The target was antibiotic biosynthesis monooxygenase from Alphaproteobacteria.

Target sequence: MNGHIDVPQERLAEVEAALPLHIELTRAEPGCLSFQVTPCPDVPGRFLVAESFADQTSFEAHQARTKASAWFAATQGIARDYQIRTEDN

Starting antibody Fv, with VH and VL each numbered sequentially: VH: EVQLVESGGGLVQPGRSLRLSCTTSGFILEGHTISWFRQAPGKGLEWVGFIISADGVTTAEYAAFVKGRFTISRDDSRSIAYLQMTSLKPEDTAVYYCSRNDTTVYIPAYWGQGTLVTVSS VL: DILMTQTPLSLSVTPGQPASISCKSSQSLLDDNGVTNLYWYLQKPGQSPQLLIYELSNRFSGVPERFSGSGSGTDFTLKIRRVEAEDVGVYYCMQKFQRRSTFGQGTKVEIK

Predicted complex (target, then binder):
């Protein structure tokens, strides 16, 4: 999955505070192959998101954990623009 | 100041158990990754495992040589992480280190001074 | 597990001269995001390890500019442009591809 989120200026400090834990927890999940969230250099408040999971079960487990997380609370109501690709065997 | 101090090492017989402690200070333990490493006398570094816990979730992973013999745990209210070792073997003889990830590069960057475990009959 | 192989295992260097340490992995450390998951640590005599280089080529905070990392997906090099007396110790490459880590055997650097 690749994409971005656009964080409003008034939410930026809260989102930045929640980000390190979200990265560490996601990278620790079984089936997470890679996970990156980086500030976009060209668009203020935009964070680029790139992630890869071993299978659909791992991706769904990640989504479930995320929904219960401080990251979800900090980013609630922020528009997400993601593209999800599945690689078949 | 971020500090980690290992304790609980000593001489134990093969087949016995030992629990190491990693006492942390200068940060809130919940939400940080703690890793254990070891170094046999005169030998190289070896990763043992990690633990992270936050948001009601705990995740850990172990090196292949552990084979279920070691368990990493933590008590966030006391700021202590643990390495429980069972079925100890002479080849487990080492200085054991705990370490915390840096929160900007997400890799072990803060280390304790180590505690020696000697497994010998 | 990914095998990490360092060469040489020992290196004697005249102060002010360059040093170069090689590390090879048994599989590529390049992930789907273009990050090479290769790290370098230094353990000075009597001390705990310290992080030098993260993600192939980035110096950690406080690490002098004389240290540089480079490489490909399986072949990596740590260079010290001009070795100083404080650089003595054992250098380790480490991989953290996904959830598990492994170290190379270490390279002992001495001043002659």
């Amino acid at each position: 999955m690749n994409g971005h989120i656009d964080v409003p200026q008034e939410r930026l400090a809260e989102v930045e505070a929640a980000l390190p834990l979200h990265i560490e927890l996601t990278r620790a999940e079984p089936g997470c192959l890679s996970f990156q969230v980086t500030p976009c250099p060209d668009v203020p408040g935009r964070f680029l998101v790139a992630e890869s999971f071993a299978d659909q079960t791992s991706f769904e487990a990640h989504q479930a954990r995320t929904k219960a997380s401080a990251w979800f609370a900090a980013t609630q109501g922020i528009a997400r623009d993601y593209q999800i690709r599945t690689e078949d065997n | 100041e971020v500090q980690l101090v290992e304790s609980g090492g000593g001489l134990v017989q093969p087949g016995r158990s030992l629990r190491l402690s990693c006492t942390t200070s200068g940060f809130i333990l919940e939400g940080h990754t703690i890793s254990w490493f070891r170094q046999a006398p005169g030998k190289g570094l070896e990763w043992v495992g990690f633990i992270i816990s936050a948001d009601g979730v705990t995740t850990a992973e172990y090196a292949a040589f552990v084979k279920g013999r070691f368990t990493i745990s933590r008590d966030d209210s006391r700021s202590i992480a643990y390495l429980q070792m069972t079925s100890l073997k002479p080849e487990d003889t080492a200085v054991y280190y705990c370490s915390r990830n840096d929160t900007t590069v997400y890799i072990p960057a803060y280390w304790g001074q180590g505690t020696l475990v000697t497994v010998s009959s | 597990d990914i095998l990490m192989t360092q060469t040489p295992l020992s290196l004697s260097v005249t102060p002010g001269q360059p040093a170069s340490i090689s590390c090879k992995s048994s599989q590529s450390l390049l992930d789907d995001n273009g990050v090479t998951n290769l790290y370098w640590y230094l353990q000075k005599p009597g001390q705990s390890p310290q992080l030098l280089i993260y993600e192939l080529s980035n110096r950690f905070s406080g690490v002098p500019e004389r240290f540089s990392g480079s490489g490909s997906g399986t072949d990596f090099t740590l260079k010290i442009r001009r070795v100083e007396a404080e650089d003595v110790g054992v250098y380790y490459c480490m991989q953290k591809f996904q959830r598990r880590s492994t170290f190379g055997q270490g390279t002992k650097v001495e001043i002659k």

Every structure and binding effect described here was predicted by computation, not measured.

## Round 1: VH 52 and VL 99

Applied to the starting design, VH I52→V/VL R99→L was predicted to disfavor binding strongly. VH I52 had rested against target helix residues E24 and L25, while VL R99 had hydrogen-bonded to the backbone of target A28 and touched A28, E29 and P30. The variant could not be placed reliably on the target, and neither change could be blamed alone.

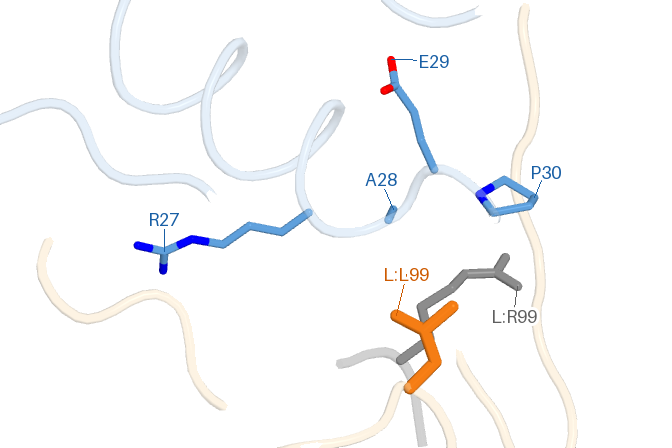
VL R99→L overlaid on the earlier pose near target A28 to P30, with the old side chain gray, the new one orange and target residues blue. Here and below, any dashes link polar atoms that lie close in one sampled model; only those that persist from model to model count as bonds in the text.

## Round 2: VL 98

After VL Q98→Y, the modelled binder held the target about as tightly as the running best. In CDR-L3, the glutamine had contacted target L33. The tyrosine also reached G31 and C32 and hydrogen-bonded to the G31 backbone, but these extra contacts brought no clear benefit, and it was not kept.

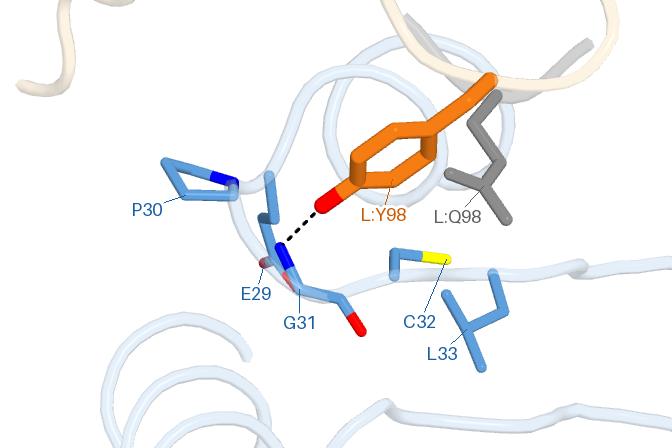
VL Q98→Y beside target G31, C32 and L33.

## Round 3: VL 32 and 98

The binder bearing VL D32→E/Q98→R was predicted to stick better and became the running best. The longer VL E32 gave up a hydrogen bond to target S52 but lay against both S52 and L33. VL R98 kept the L33 contact and added a hydrogen bond to its backbone, while VH N101 settled against target E24. A better fit around L33 may have explained the gain, though the two changes were not separated.

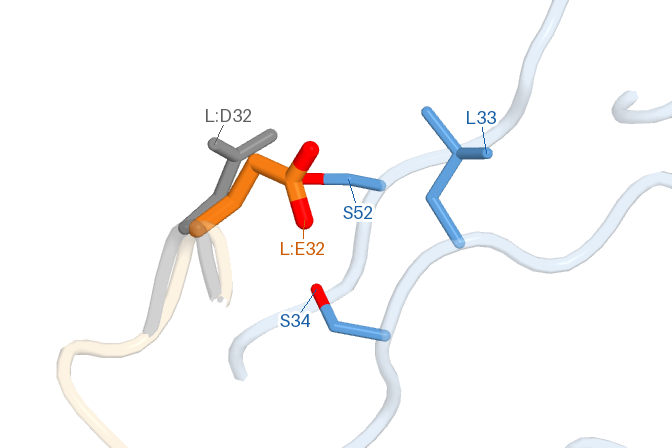
VL D32→E beside target L33, S34 and S52.

## Round 4: VL 98 and 100

According to the prediction, VL R98→A/R100→H made the binder much worse at holding the target. Alanine lost the hydrogen bond to the target L33 backbone and only grazed C32 and L33, although VL E32 gained a bond to target S52. VL 100 had no lasting target contact with either side chain. Shortening VL 98 was therefore the likelier cause, but an indirect effect of the histidine remained possible.

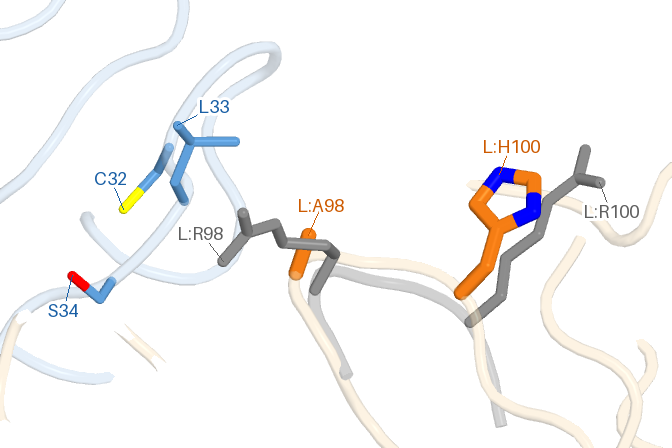
VL R98→A/R100→H with target C32, L33 and S34.

## Round 5: VH 55

In a word, the prediction for VH D55→E was "better", and the change was carried forward. In CDR-H2, the aspartate had touched target S69 and hydrogen-bonded to the A70 backbone. Glutamate preserved both interactions and also reached target L21. Its extra methylene probably supplied nonpolar contact without sacrificing the carboxylate's bond.

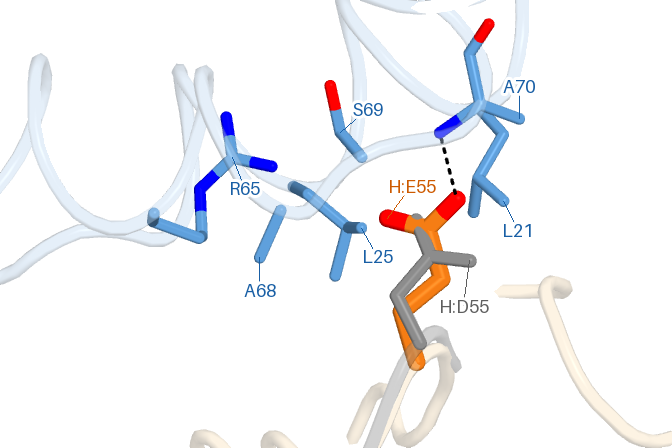
VH D55→E among target L21, S69 and A70.

## Round 6: VH 101 and 106

Judged against the running best, the VH N101→Y/Y106→R variant had a far looser predicted hold. Both CDR-H3 residues had faced the same target helix, N101 hydrogen-bonding to E24 and Y106 covering P20, I23 and E24. No dependable bound arrangement emerged, so the separate effects could not be read from this round.

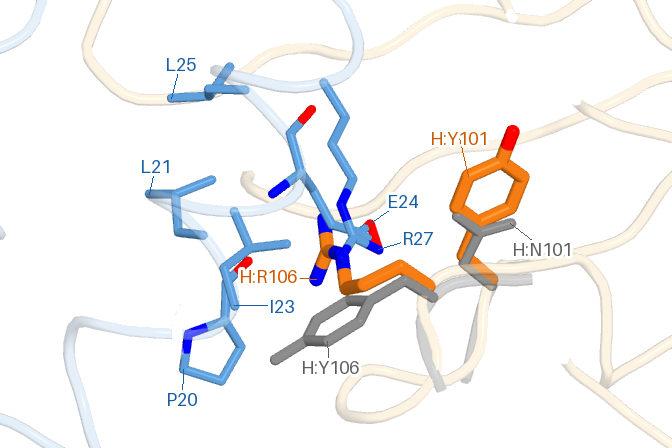
VH N101→Y/Y106→R overlaid on the earlier pose near target P20, I23 and E24.

## Round 7: VH 103 and VL 33

Applied to the running best, VH T103→Y/VL N33→G favored binding in the model, and both changes were kept. VH T103 had only brushed target P20, whereas the tyrosine lay against P20 and E24. VL N33 had hydrogen-bonded to target S34 and the A50 backbone; glycine instead used its own backbone to bond to S34 and Q36. Broader coverage of the helix, a closer approach to the strand, or both could have accounted for the gain.

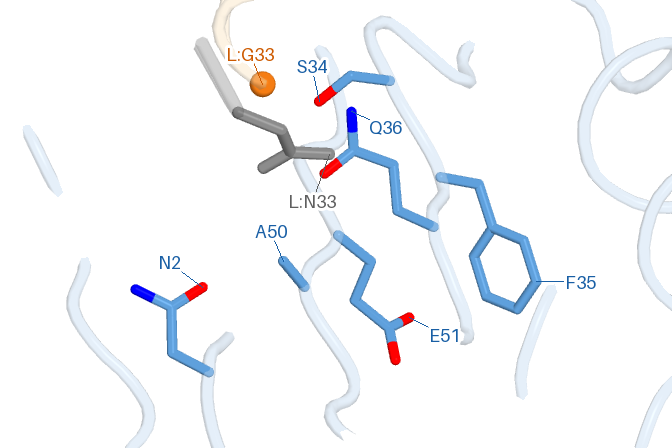
VL N33→G beside target S34, Q36 and A50.

## Round 8: VH 106

After VH Y106→R alone, the binder was predicted to hold on far more loosely than the running best. Arginine formed a salt bridge with target E24, hydrogen-bonded to the P20 backbone and touched I23, but it also brought its positive charge close to target R27. VH N101 lost some of its contact with E24. Repulsion and the loss of the aromatic ring probably outweighed the new bonds.

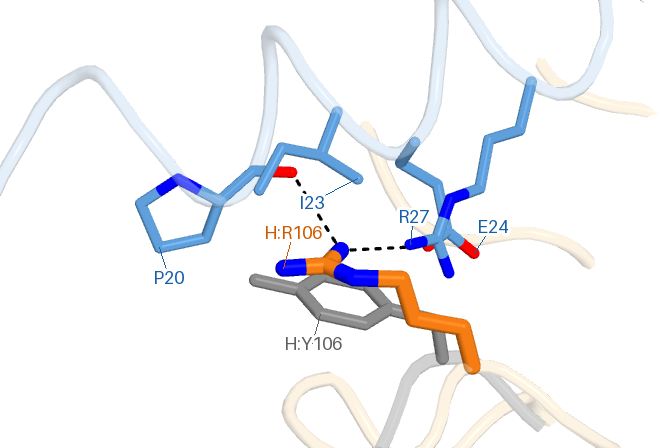
VH Y106→R among target P20, I23, E24 and R27.

## Round 9: VH 54 and VL 31

The binder bearing VH A54→P/VL D31→N was expected to stick worse than the running best. Proline lost the alanine's contact with target L21, while VL 31 skimmed target L33 and S34 both before and after. Contacts also disappeared between VH V57 and target R65, VH N101 and target E24, and VL E32 and target S52. Proline may have distorted CDR-H2, although it was not tested alone.

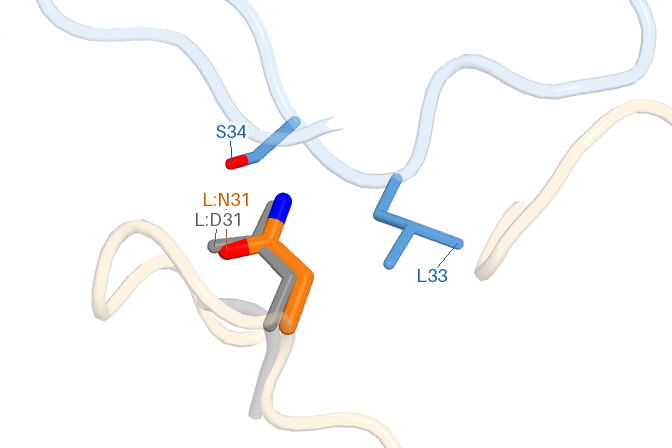
VL D31→N beside target L33 and S34.

## Round 10: VH 101

According to the prediction, VH N101→L greatly weakened the binder's hold. Leucine still touched target E24 but could not donate the asparagine's hydrogen bond. A new bond from VH Y103 to E24 did not make up the difference, suggesting that the carboxylate needed a polar partner at VH 101 itself.

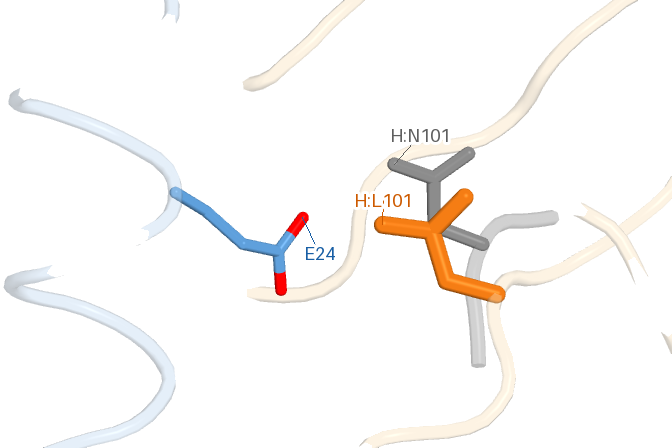
VH N101→L beside target E24.

## Round 11: VH 106

The computed verdict on VH Y106→L was "worse". Leucine retained the contacts with target I23 and E24 but lost P20. VH Y103 also lost contact with target E24, and VL G33 its bond to target S34, although VL V35 reached target Q36. With arginine and leucine both falling short, the tyrosine's broad ring appeared to suit this helix surface best.

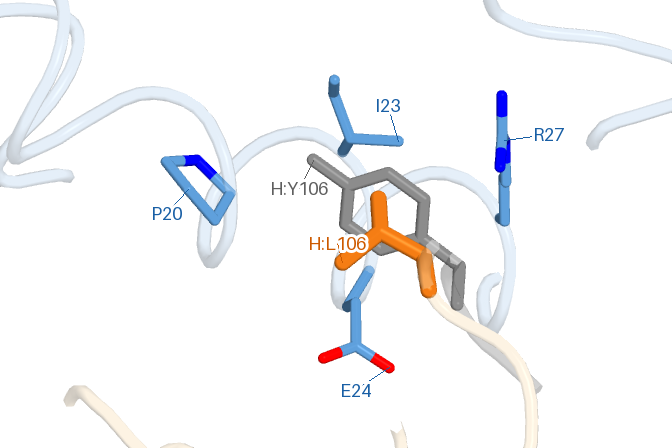
VH Y106→L among target P20, I23, E24 and R27.

## Round 12: VH 33 and VL 99

Against the running best, the VH T33→R/VL R99→G variant had a looser modelled hold. At VH 33, a hydrogen bond to target E24 became a salt bridge, while VH N101 lost some contact with E24. VL G99 lost the arginine's bond to the target A28 backbone and its contact with P30. That loss offered a plausible explanation, but crowding around E24 could also have contributed.

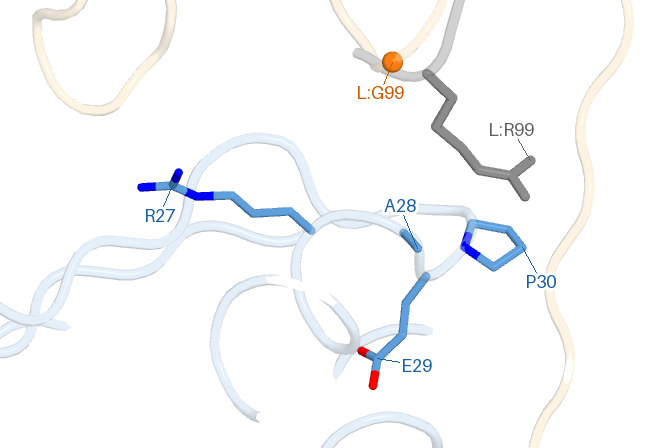
VL R99→G beside target A28, E29 and P30.

## Round 13: VH 31 and VL 32

Applied to the running best, VH G31→W/VL E32→Q disfavored predicted binding. VH G31 had scarcely reached target L21, and even tryptophan made only glancing contact with L21 and E24. VL Q32 touched target L33 and S52 just as the glutamate had. Apart from VH Y103 losing contact with target E24, the contacts offered little explanation.

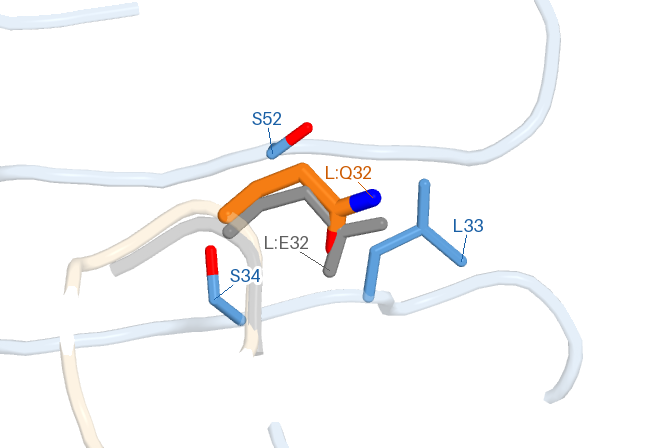
VL E32→Q beside target L33, S34 and S52.

## Round 14: VH 101

After VH N101→Y alone, the modelled binder held on more loosely than the running best. Like leucine, tyrosine touched target E24 without hydrogen-bonding to it, though the VH T33 backbone gained a bond to E24. A hydroxyl at the end of a long ring was apparently no substitute for the compact amide.

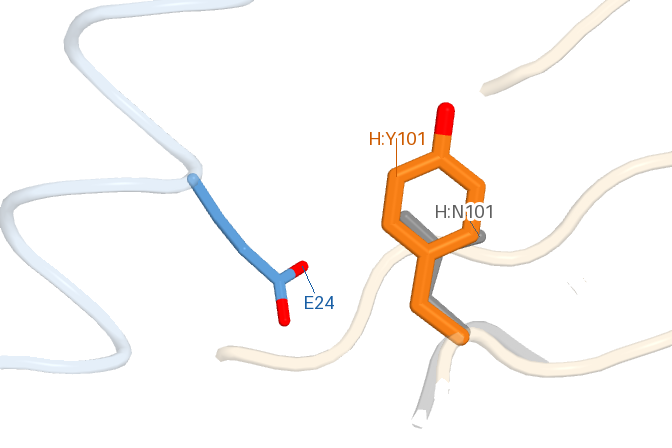
VH N101→Y beside target E24.

## Round 15: VL 33 and 55

The binder bearing VL G33→T/E55→T was predicted to stick about as well as the running best, and it was not kept. VL T33 exchanged the glycine's backbone bonds for contacts with target S34, Q36 and A50, while VL 55 formed no persistent target contact in either form. VL E32 lost target L33 but bonded to S34, and VL V35 reached target Q36. These gains and losses seemed to balance.

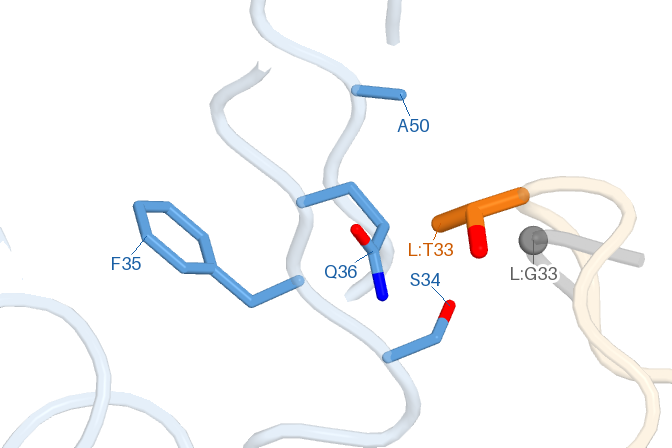
VL G33→T beside target S34, Q36 and A50.

## What the predictions favored

The best design came from round 7 and carried VH D55→E/T103→Y and VL D32→E/N33→G/Q98→R. Its interface was modelled with confidence, and its predicted binding was far better than that of the starting design.

Final sequence: VH: EVQLVESGGGLVQPGRSLRLSCTTSGFILEGHTISWFRQAPGKGLEWVGFIISAEGVTTAEYAAFVKGRFTISRDDSRSIAYLQMTSLKPEDTAVYYCSRNDYTVYIPAYWGQGTLVTVSS VL: DILMTQTPLSLSVTPGQPASISCKSSQSLLDEGGVTNLYWYLQKPGQSPQLLIYELSNRFSGVPERFSGSGSGTDFTLKIRRVEAEDVGVYYCMQKFRRRSTFGQGTKVEIK

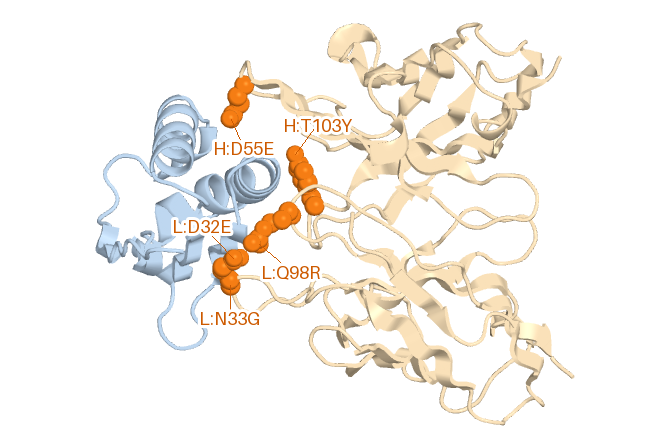
The final complex, with the target pale blue, the binder pale orange and side chains that differ from the start as orange spheres.

VH covered the target helix from P20 to A28. Single changes gave the clearest guidance: the predictions favored a compact hydrogen-bond donor, asparagine, at VH 101 facing target E24; tyrosine at VH 106 across P20, I23 and E24; and glutamate at VH 55, long enough to reach L21 while bonding to the A70 backbone. VH T33 and Y103 also engaged E24, with F50, I52, A54 and T59 lining the helix.

VL met the adjoining loop and strands, where the evidence came mostly from paired changes. It favored arginines at VL 98 and 99 bonding to the backbones of target L33 and A28, glutamate at VL 32 against L33 and S52, and a small residue, glycine or threonine, at VL 33 beside S34 and Q36.

The predictions argued against leucine or tyrosine at VH 101 and against replacing the ring at VH 106, especially with a positive charge near target R27. More tentatively, they disfavored shortening the arginines at VL 98 and 99 or placing proline at VH 54. Neither variant that added a salt bridge to target E24 improved predicted binding.